# Designing an antibody Fv against a DUF6922 domain

A tryptophan in a loop, with an aspartate and a valine just after it, is the landmark of this site. The target is a DUF6922 domain-containing protein from the FCB group of bacteria, and the binder is an antibody Fv. All structures and binding effects here are computed, and only experiments could confirm them.

Target: MKRVKPVLRRTLFWDVSFDGIDYESNARFVIGRVLGRGNFEDWKELCRYYGLDRIRDEALQLRYMDKITLSFCKAIFDIPEERFRCCNTDPSIKKLWNY

Starting design: VH: QVQLVESGGGVVQPGRSLRLSCAASGFTLRDYYMHWVRQAPGKGLEWVAVMINDDFPSDYVDSVKGRFTISRDNSKNTLYLQMNRLRAEDTAVYYCARNNKGVIDDDEGGGSTGMDVWGQGTTVTVSS VL: DIQMTQSPSSLSASVGDRVTITCRASQGIRIDLGWYQQKPGKAPKRLIYAAYKLDSGVPSRFSGSGSGTEFTLTISSVQPEDFVTYYCLQYFNPHHTFGGGTKVEIK

Predicted complex (target, then binder):
Amino acid sequence: MKRVKPVLRRTLFWDVSFDGIDYESNARFVIGRVLGRGNFEDWKELCRYYGLDRIRDEALQLRYMDKITLSFCKAIFDIPEERFRCCNTDPSIKKLWNY
Amino acid sequence: QVQLVESGGGVVQPGRSLRLSCAASGFTLRDYYMHWVRQAPGKGLEWVAVMINDDFPSDYVDSVKGRFTISRDNSKNTLYLQMNRLRAEDTAVYYCARNNKGVIDDDEGGGSTGMDVWGQGTTVTVSS
Amino acid sequence: DIQMTQSPSSLSASVGDRVTITCRASQGIRIDLGWYQQKPGKAPKRLIYAAYKLDSGVPSRFSGSGSGTEFTLTISSVQPEDFVTYYCLQYFNPHHTFGGGTKVEIK
């Protein structure tokens, strides 16, 4: 059952209260952090807890994703690049236009 | 009113020790990630150290590792920087700075937003 | 350590000019980049965090852009009080790093 909390490295979450992470309401944050910085064991825990469908759905909504992580997600989920929020014209990035 | 006030700076000889204090008011220091930042005369800002929480190791710029120790006293709401084996190149204004509270934001990807509150600085001069 | 290369180290401008300052990171840091202003004899003040978000009370002539490794601070119309020094800061990891600074001078 995936109700047992994921066992993830504390160093991934240095900038938040680790024991205060809500793995249900903060799922996108956790998934994004593991995809960007996690190791293979962290990835396995992510898959165990959330399942691939949830990971895919949250990865599509991440504001930023580096090239390596994006390539991994494109391959493992078989999804074209334009489906990812990070790869479309993000309004928050575009607001840097000073107008 | 949120405020940080540094003290404990002074003129010291190379090889000596000094302890800087940073008194916090208007917030509970324990709930925030705290930094020391220094600026040598006529030079840029250099990050020195961070204290995150009791469960995560403090970190330091390489030039001070093994010589400087960041710590806090929660009962006094005060951050410290213990500086041992001081060198001339440690001469600087030392600031303490508060990081945000570490609140999770799914769109920002984490709790850190850098340093939002700074003290006025305290001057350390290392010379013979 | 993540190296932050800030350029230029100094620049000259006239009141009303558009000023652009760049920071480049030695590795991807997402949007974990802040911009700081420092007036002579004063502590630094945060202008921008998350690469593009203006801090409270910061004039709208300041803006930030970029993600990954390349970041820009823009002042759309420089004012007399803006002729001071600016720094970028990466806070992607606990070991933070400032850029070398940019002094904006009156022409």

Numbering is sequential along each chain rather than by an antibody scheme. Binder residues carry VH or VL, and unmarked residues, such as that tryptophan, Trp14, are the target's. Each round changes the working design, the best so far, and is compared with it.

## Round 1: VH Y33W + F56Y

VH Tyr33 rests on Asp15 and hydrogen-bonds to the Val16 backbone, while VH Phe56 lies against Thr11 and Trp14. What will larger aromatics do?

Prediction: The pair is expected to hurt. VH Trp33 bonds to the Trp14 backbone instead, and VH Tyr56 reaches the backbones of Arg10 and Phe13. These added contacts do not explain the loss.

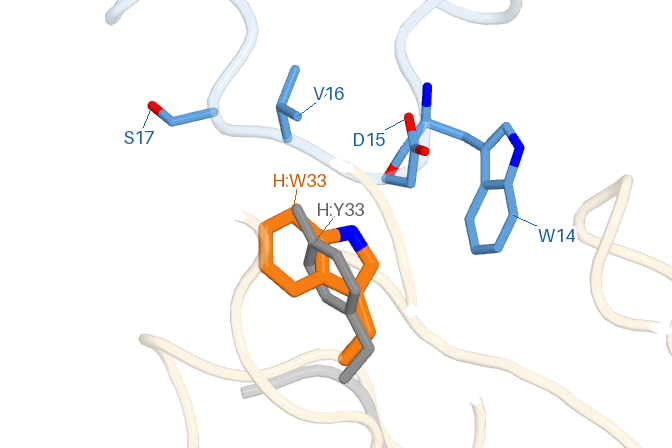
VH Y33W beside Trp14, Asp15 and Val16, with the old side chain gray, the new one orange and target residues blue. These views use one predicted model apiece and draw its polar contacts as dashes; the text follows the consensus of the predictions, so the two can differ.

## Round 2: VH G102K + G110T

Both glycines sit in CDR-H3, VH Gly102 grazing Asp15 and Val16, and VH Gly110 grazing Asp15, Phe29 and Arg33. Is there a use for side chains here?

Prediction: Predicted affinity falls. VH Lys102 finds no lasting partner and VH Thr110 stays peripheral, so the loop may give up glycine's flexibility for nothing.

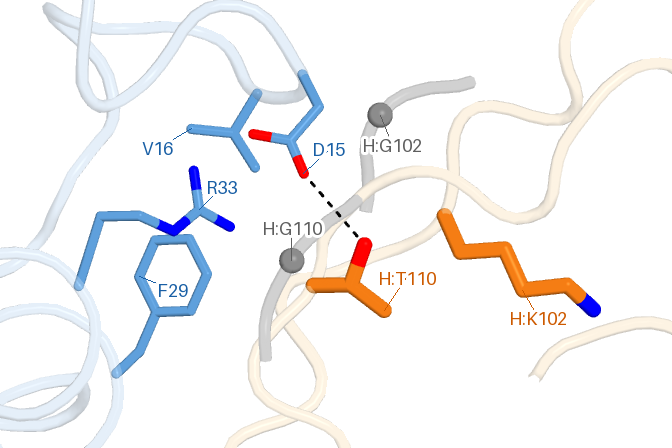
VH G102K and G110T with Asp15, Val16, Phe29 and Arg33.

## Round 3: VH R30S + G102M + VL D32N

VH Arg30 has no regular partner, VH Gly102 skims Asp15 and Val16, and VL Asp32 forms a salt bridge with Arg37. How does removing two charges and adding a methionine play out?

Prediction: This variant comes out behind in the prediction. VH Ser30 stays clear of the target, VH Met102 only brushes it, and VL Asn32 drops the salt bridge. The changes cannot be judged separately.

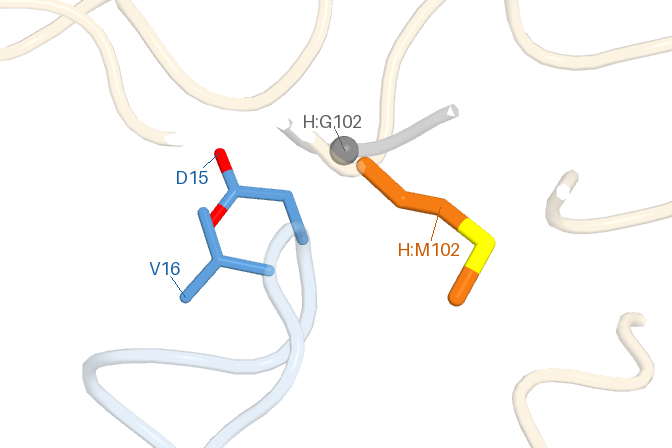
VH G102M near Asp15 and Val16.

## Round 4: VH Y33R + D107I + VL R30Q

VH Tyr33 contacts Asp15 and Val16, and VH Asp107 pairs with Arg63 and Arg85. VL Arg30, in CDR-L1, leans on Tyr64 close to the like-charged Arg37. What follows from rearranging these charges?

Prediction: Predicted affinity rises, and this becomes the working design. VH Arg33 lies against Trp14 and Asp15, bonding to the latter's backbone, while VH Ile107 loses both salt bridges. VL Gln30 keeps Tyr64 without the repulsion, and framework residues VL Gly66 and VL Ser67 gain bonds to the Leu96 and Trp97 backbones. Better charge matching could contribute.

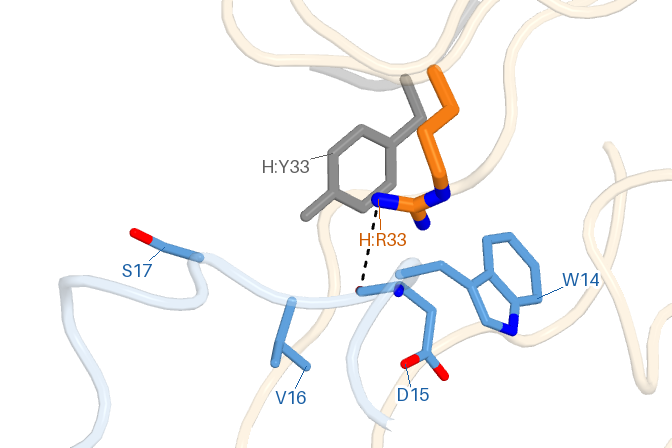
VH Y33R alongside Trp14, Asp15 and Val16.

## Round 5: VH G102K + VL F92V + P94W

VH Gly102 is at the edge of Asp15 and Val16. In CDR-L3, VL Phe92 meets Arg37 through packing and a backbone hydrogen bond, and VL Pro94 touches Trp14. What happens when all three change size?

Prediction: Predicted affinity falls sharply. The complex has no reliable modelled arrangement, so new contacts cannot be read. Reshaping CDR-L3 may disturb its fit against Trp14 and Arg37.

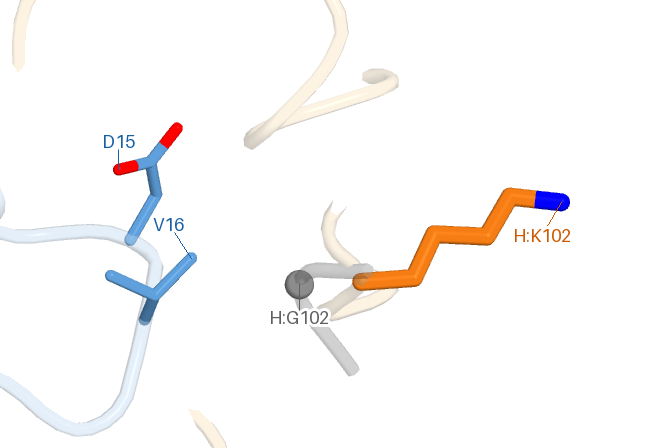
VH G102K with Asp15 and Val16.

## Round 6: VH G102S + I104F

VH Gly102 lightly touches Asp15 and Val16, and VH Ile104 sits on Val16, Asn26 and Phe29. How do a hydroxyl and an aromatic ring compare?

Prediction: Together they are predicted to be deleterious. VH Ser102 bonds to the Asp15 backbone, and VH Phe104 keeps the same three neighbours. Loop strain is possible, but the contacts show no cause.

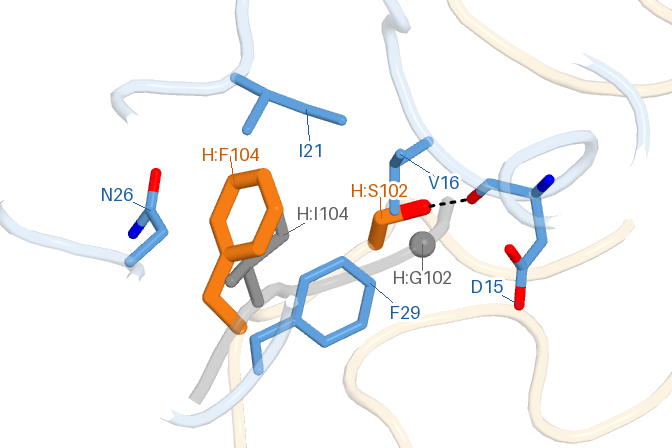
VH G102S and I104F among Asp15, Val16, Asn26 and Phe29.

## Round 7: VH R33I + I107D + VL Q30R

VH Arg33 engages Trp14 and Asp15, VH Ile107 has no stable contact, and VL Gln30 touches Tyr64. What if the first becomes isoleucine and the others revert?

Prediction: The set is predicted to be neutral, and the working design stays. VH Ile33 still covers Trp14 and Asp15, VH Asp107 pairs with Arg28 and Arg85, and VL Arg30 again approaches Arg37. This variant differs from the start only at VH 33, suggesting that replacing tyrosine mattered in round 4 and that a positive charge is optional.

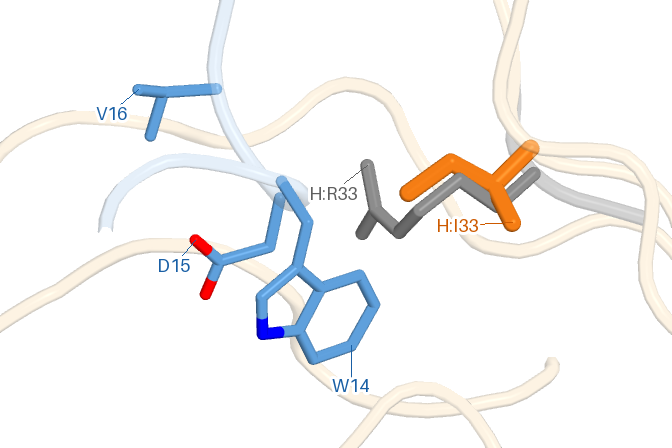
VH R33I next to Trp14, Asp15 and Val16.

## Round 8: VH I104P + VL I31L

VH Ile104 contacts Val16, Asn26 and Phe29, while VL Ile31 lies against Tyr64 and Trp97. What do a proline and a shifted methyl branch bring?

Prediction: The pair is predicted to be beneficial and is carried forward. VH Pro104 gives up Val16, keeps the other two and adds a backbone hydrogen bond to Asn26. VL Leu31 retains both aromatics, and VL Ser67 gains a backbone bond with Trp97. A stiffer CDR-H3 or a snugger light chain could be responsible.

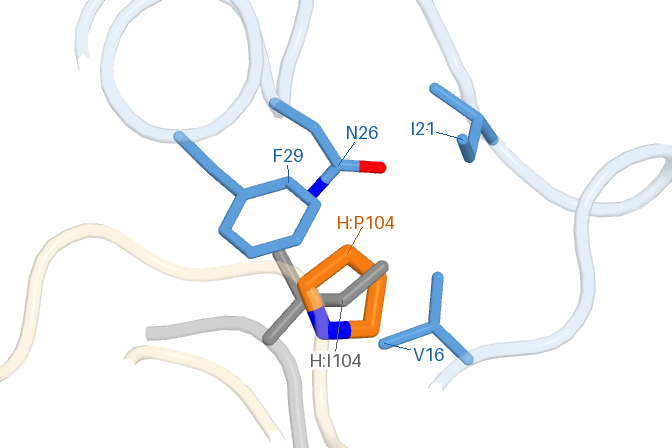
VH I104P with Val16, Ile21, Asn26 and Phe29.

## Round 9: VH G102A + VL Y91H

VH Gly102 grazes Asp15 and Val16, and VL Tyr91 grazes Trp14. Do modest changes at the margins matter?

Prediction: They are expected to hurt. VH Ala102 and VL His91 remain marginal, though VH Ser112 gains packing on Trp14 and Asp15. The cost may lie in loop shape, which these contacts do not reveal.

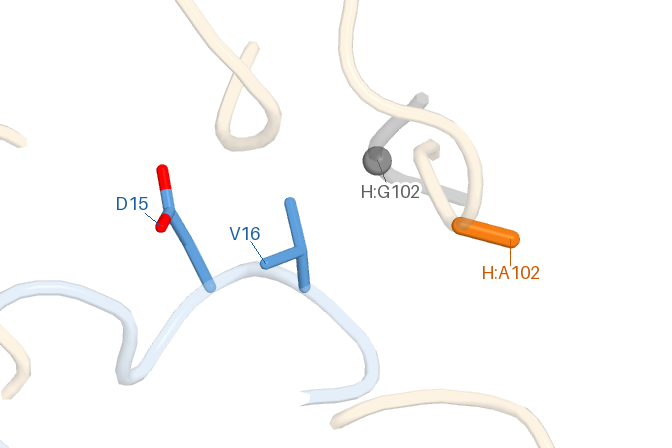
VH G102A beside Asp15 and Val16.

## Round 10: VH N53R + VL D32N

VH Asn53, in CDR-H2, makes no consistent contact, and VL Asp32 pairs with Arg37. What comes of adding a positive charge and removing a negative one?

Prediction: This design comes out ahead in the prediction and becomes the working design. VH Arg53 hydrogen-bonds to the Trp14 and Val16 backbones despite the nearby Arg10, while VL Asn32 only skims Arg37. Arginine's reach and multiple donors suit backbone carbonyls, which may offset the lost salt bridge.

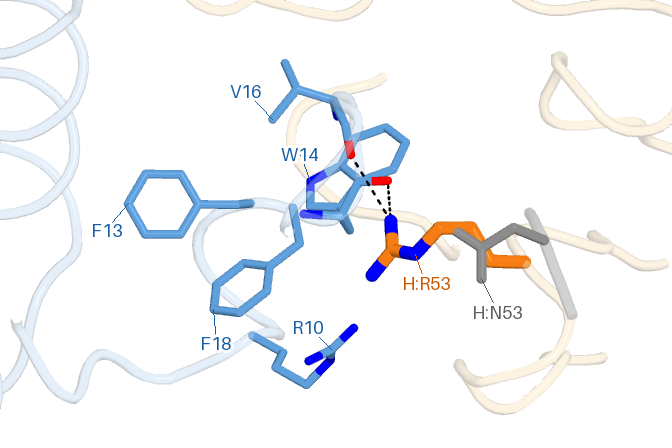
VH N53R near Arg10, Trp14 and Val16.

## Round 11: VH I52M + P104I

VH Ile52 hardly reaches Trp14, and VH Pro104 holds Asn26 and Phe29. What do methionine and a return to isoleucine offer?

Prediction: Predicted affinity is essentially unchanged, so neither is kept. VH Met52 settles on Trp14, and VH Ile104 touches Val16, Ile21, Asn26 and Phe29. The backbone bond to Asn26 disappears, as do the bonds from VH Arg53, so gains and losses may cancel.

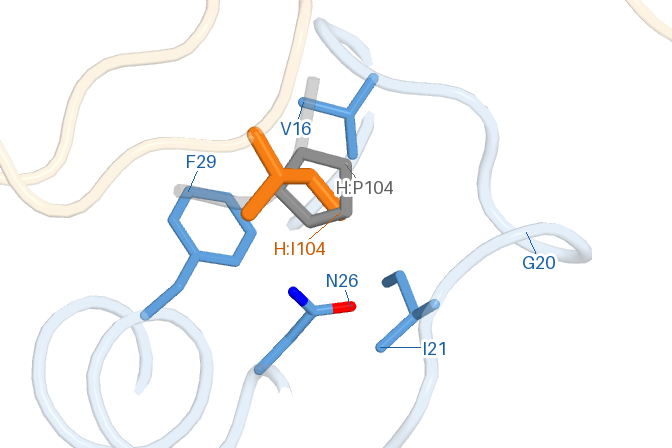
VH P104I among Val16, Ile21, Asn26 and Phe29.

## Round 12: VH R33A + VL L31P

VH Arg33 covers Trp14 and Asp15, and VL Leu31 spans Tyr64 and Trp97. How do compact residues fare here?

Prediction: Predicted affinity drops. VH Ala33 scarcely reaches Trp14, VL Pro31 loses Trp97, and VH Arg53 loses its backbone bonds. Thinner packing on both tryptophans is a plausible cause.

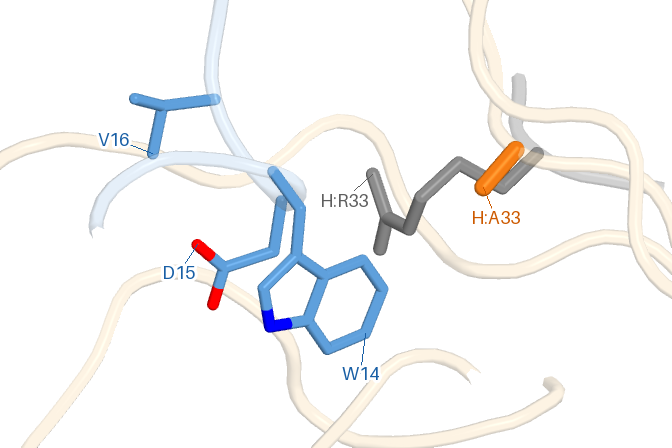
VH R33A with Trp14, Asp15 and Val16.

## Round 13: VH F56Y + N99Q + VL N93T

VH Phe56 sits on Thr11 and Trp14, while VH Asn99 and VL Asn93 just brush Trp14. Where do three conservative changes around that ring lead?

Prediction: They come out behind in the prediction. VH Tyr56 adds Arg10, VH Gln99 presses on Trp14, and VL Thr93 stays marginal. Nothing in these contacts accounts for the decline.

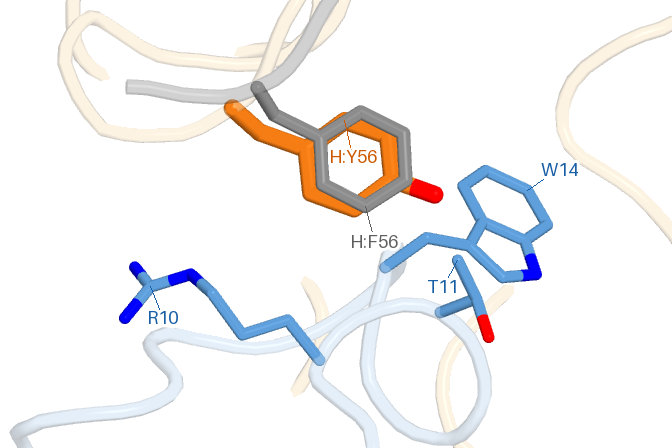
VH F56Y against Arg10, Thr11 and Trp14.

## Round 14: VH D106Y + VL Y91L

VH Asp106 now has only a glancing contact with Arg63, as VL Tyr91 does with Trp14. What if one gains a ring and the other loses one?

Prediction: The pair is predicted to be strongly deleterious. VH Tyr106 spreads over Arg28, Phe29, Leu62 and Arg63, while VL Leu91 stays peripheral. Losing an acid near arginines may be costly, or VL Tyr91 may support the binder's own structure.

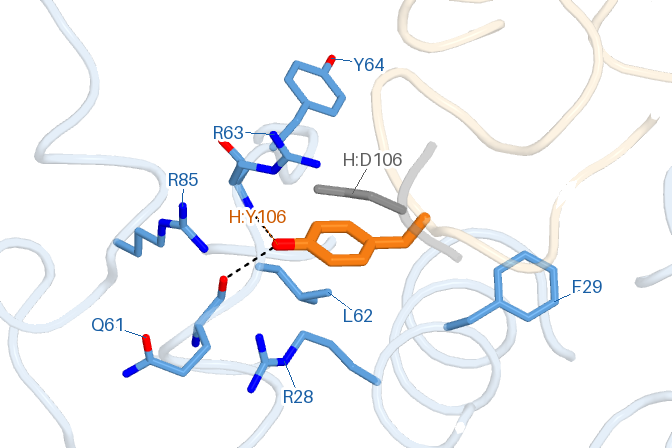
VH D106Y with Arg28, Phe29, Leu62 and Arg63.

## Round 15: VH F56Y + E108D + G109P

VH Phe56 contacts Thr11 and Trp14, VH Glu108 forms a salt bridge with Arg63, and VH Gly109 has no fixed partner. What do a hydroxyl, a shorter acid and a proline do?

Prediction: Predicted affinity falls. VH Tyr56 keeps the same neighbours and VH Pro109 grazes Phe29. VH Asp108 switches to the target's Arg33, which brings it near Asp15, so repulsion may contribute.

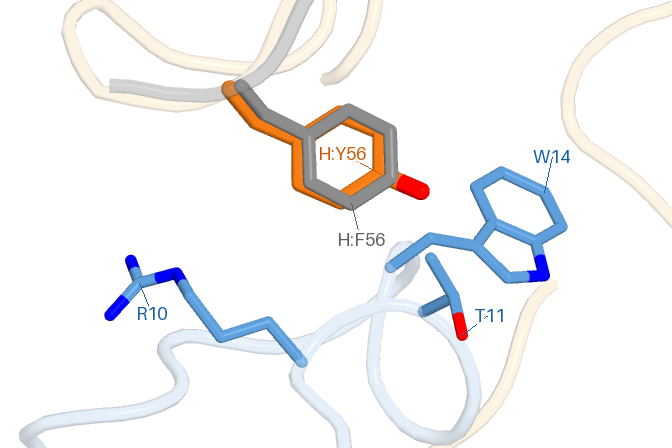
VH F56Y beside Arg10, Thr11 and Trp14.

## Round 16: VH G102M + G109P + VL Y52S

VH Gly102 skims Asp15 and Val16, and VH Gly109 is free of the target. VL Tyr52, in CDR-L2, lies on Ile93, Leu96 and Trp97. What results from enlarging the glycines and shrinking the tyrosine?

Prediction: This is expected to hurt badly. VH Met102 engages Val16 and Ser17, and VH Pro109 makes only faint contacts. VL Ser52 bonds to Arg63 but abandons the hydrophobic patch, and VL Leu31 loses Trp97. Bonds from VH Pro104 to Asn26 and VL Gln30 to Asp66 also vanish. The lost packing probably matters, though loop changes may too.

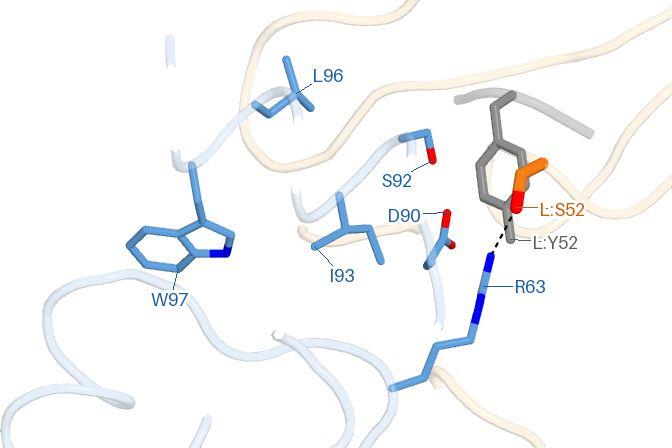
VL Y52S with Arg63, Ile93, Leu96 and Trp97.

## Round 17: VH R33Y + VL N32D

VH Arg33 holds Trp14 and Asp15, while VL Asn32 is barely in touch with Arg37. How do the starting residues perform in this new setting?

Prediction: The reversion is predicted to be deleterious. VH Tyr33 bonds to the Trp14 and Val16 backbones, and VL Asp32 restores its salt bridge. The contacts leave this unexplained, but it agrees with round 7 in suggesting that tyrosine is a poorer fit at VH 33.

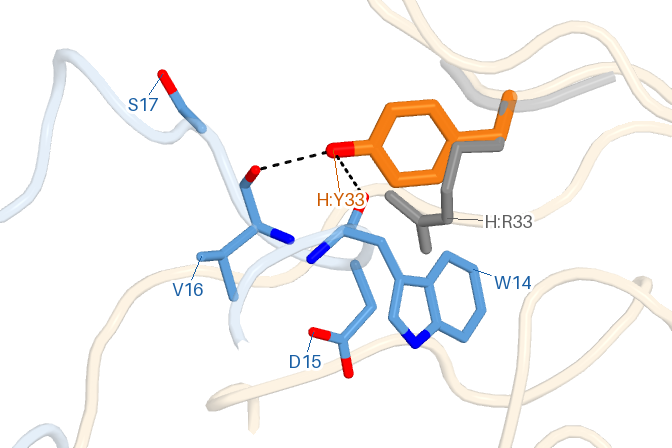
VH R33Y next to Trp14, Asp15 and Val16.

## Round 18: VH F56Y + VL L31M + F92L

VH Phe56 rests on Thr11 and Trp14, VL Leu31 on Tyr64 and Trp97, and VL Phe92 on Arg37. Are similar side chains interchangeable here?

Prediction: The variant comes out far behind in the prediction. All three keep their partners, and VL Leu92 adds a backbone bond to Trp14. However, VL Gln30 loses Asp66, VL Tyr52 loses Ile93, and VL Ser67 loses a backbone bond with Trp97, suggesting that the light chain sits less well.

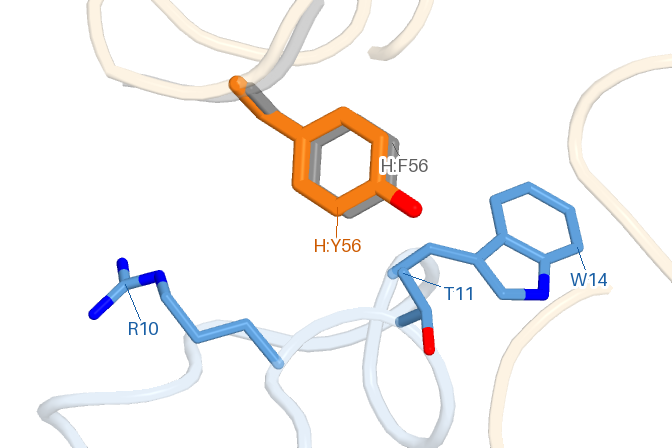
VH F56Y with Arg10, Thr11 and Trp14.

## The final design

The best design is that of round 10, carrying VH Y33R + N53R + I104P + D107I and VL R30Q + I31L + D32N. Its predicted affinity is far above that of the start, and its interface is modelled with confidence.

Final design: VH: QVQLVESGGGVVQPGRSLRLSCAASGFTLRDYRMHWVRQAPGKGLEWVAVMIRDDFPSDYVDSVKGRFTISRDNSKNTLYLQMNRLRAEDTAVYYCARNNKGVPDDIEGGGSTGMDVWGQGTTVTVSS VL: DIQMTQSPSSLSASVGDRVTITCRASQGIQLNLGWYQQKPGKAPKRLIYAAYKLDSGVPSRFSGSGSGTEFTLTISSVQPEDFVTYYCLQYFNPHHTFGGGTKVEIK

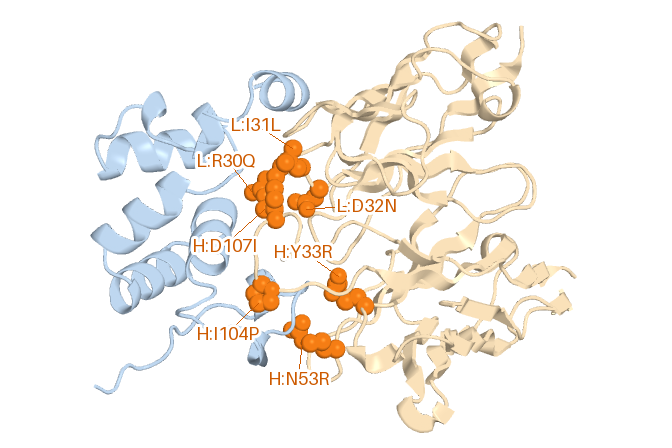
The final complex, with the target pale blue, the binder pale orange and side chains that differ from the start as orange spheres.

## What this target wants

Changes always came in groups, so most lessons about single positions are inferences.

Around Trp14, the predictions favor packing from VH Phe56, VL Pro94 and VL His96, with VH Arg53 donating hydrogen bonds to the target's backbone. VH 33 appears to want a substantial non-aromatic side chain, such as arginine or isoleucine. Proline or isoleucine at VH 104 suits the surface at Asn26 and Phe29.

The patch formed by Tyr64, Ile93, Leu96 and Trp97 is served by aliphatic VL Leu31 and aromatic VL Tyr52, backed by hydrogen bonds from VL Gly66 and VL Ser67. Among the arginines, the favored design pairs VH Asp55 with Arg10, VH Glu108 with Arg63 and VL Phe92 with Arg37, while the original salt bridges from VH 107 and VL 32 appear dispensable.

The predictions argue against replacing VH Gly102, VH Gly109 or VL Tyr91, and against tyrosine at VH 56. The largest predicted losses came in variants that replaced VL Phe92, VL Tyr52 or VH Asp106. Added contacts often accompanied weaker predicted binding, so they are a poor guide by themselves.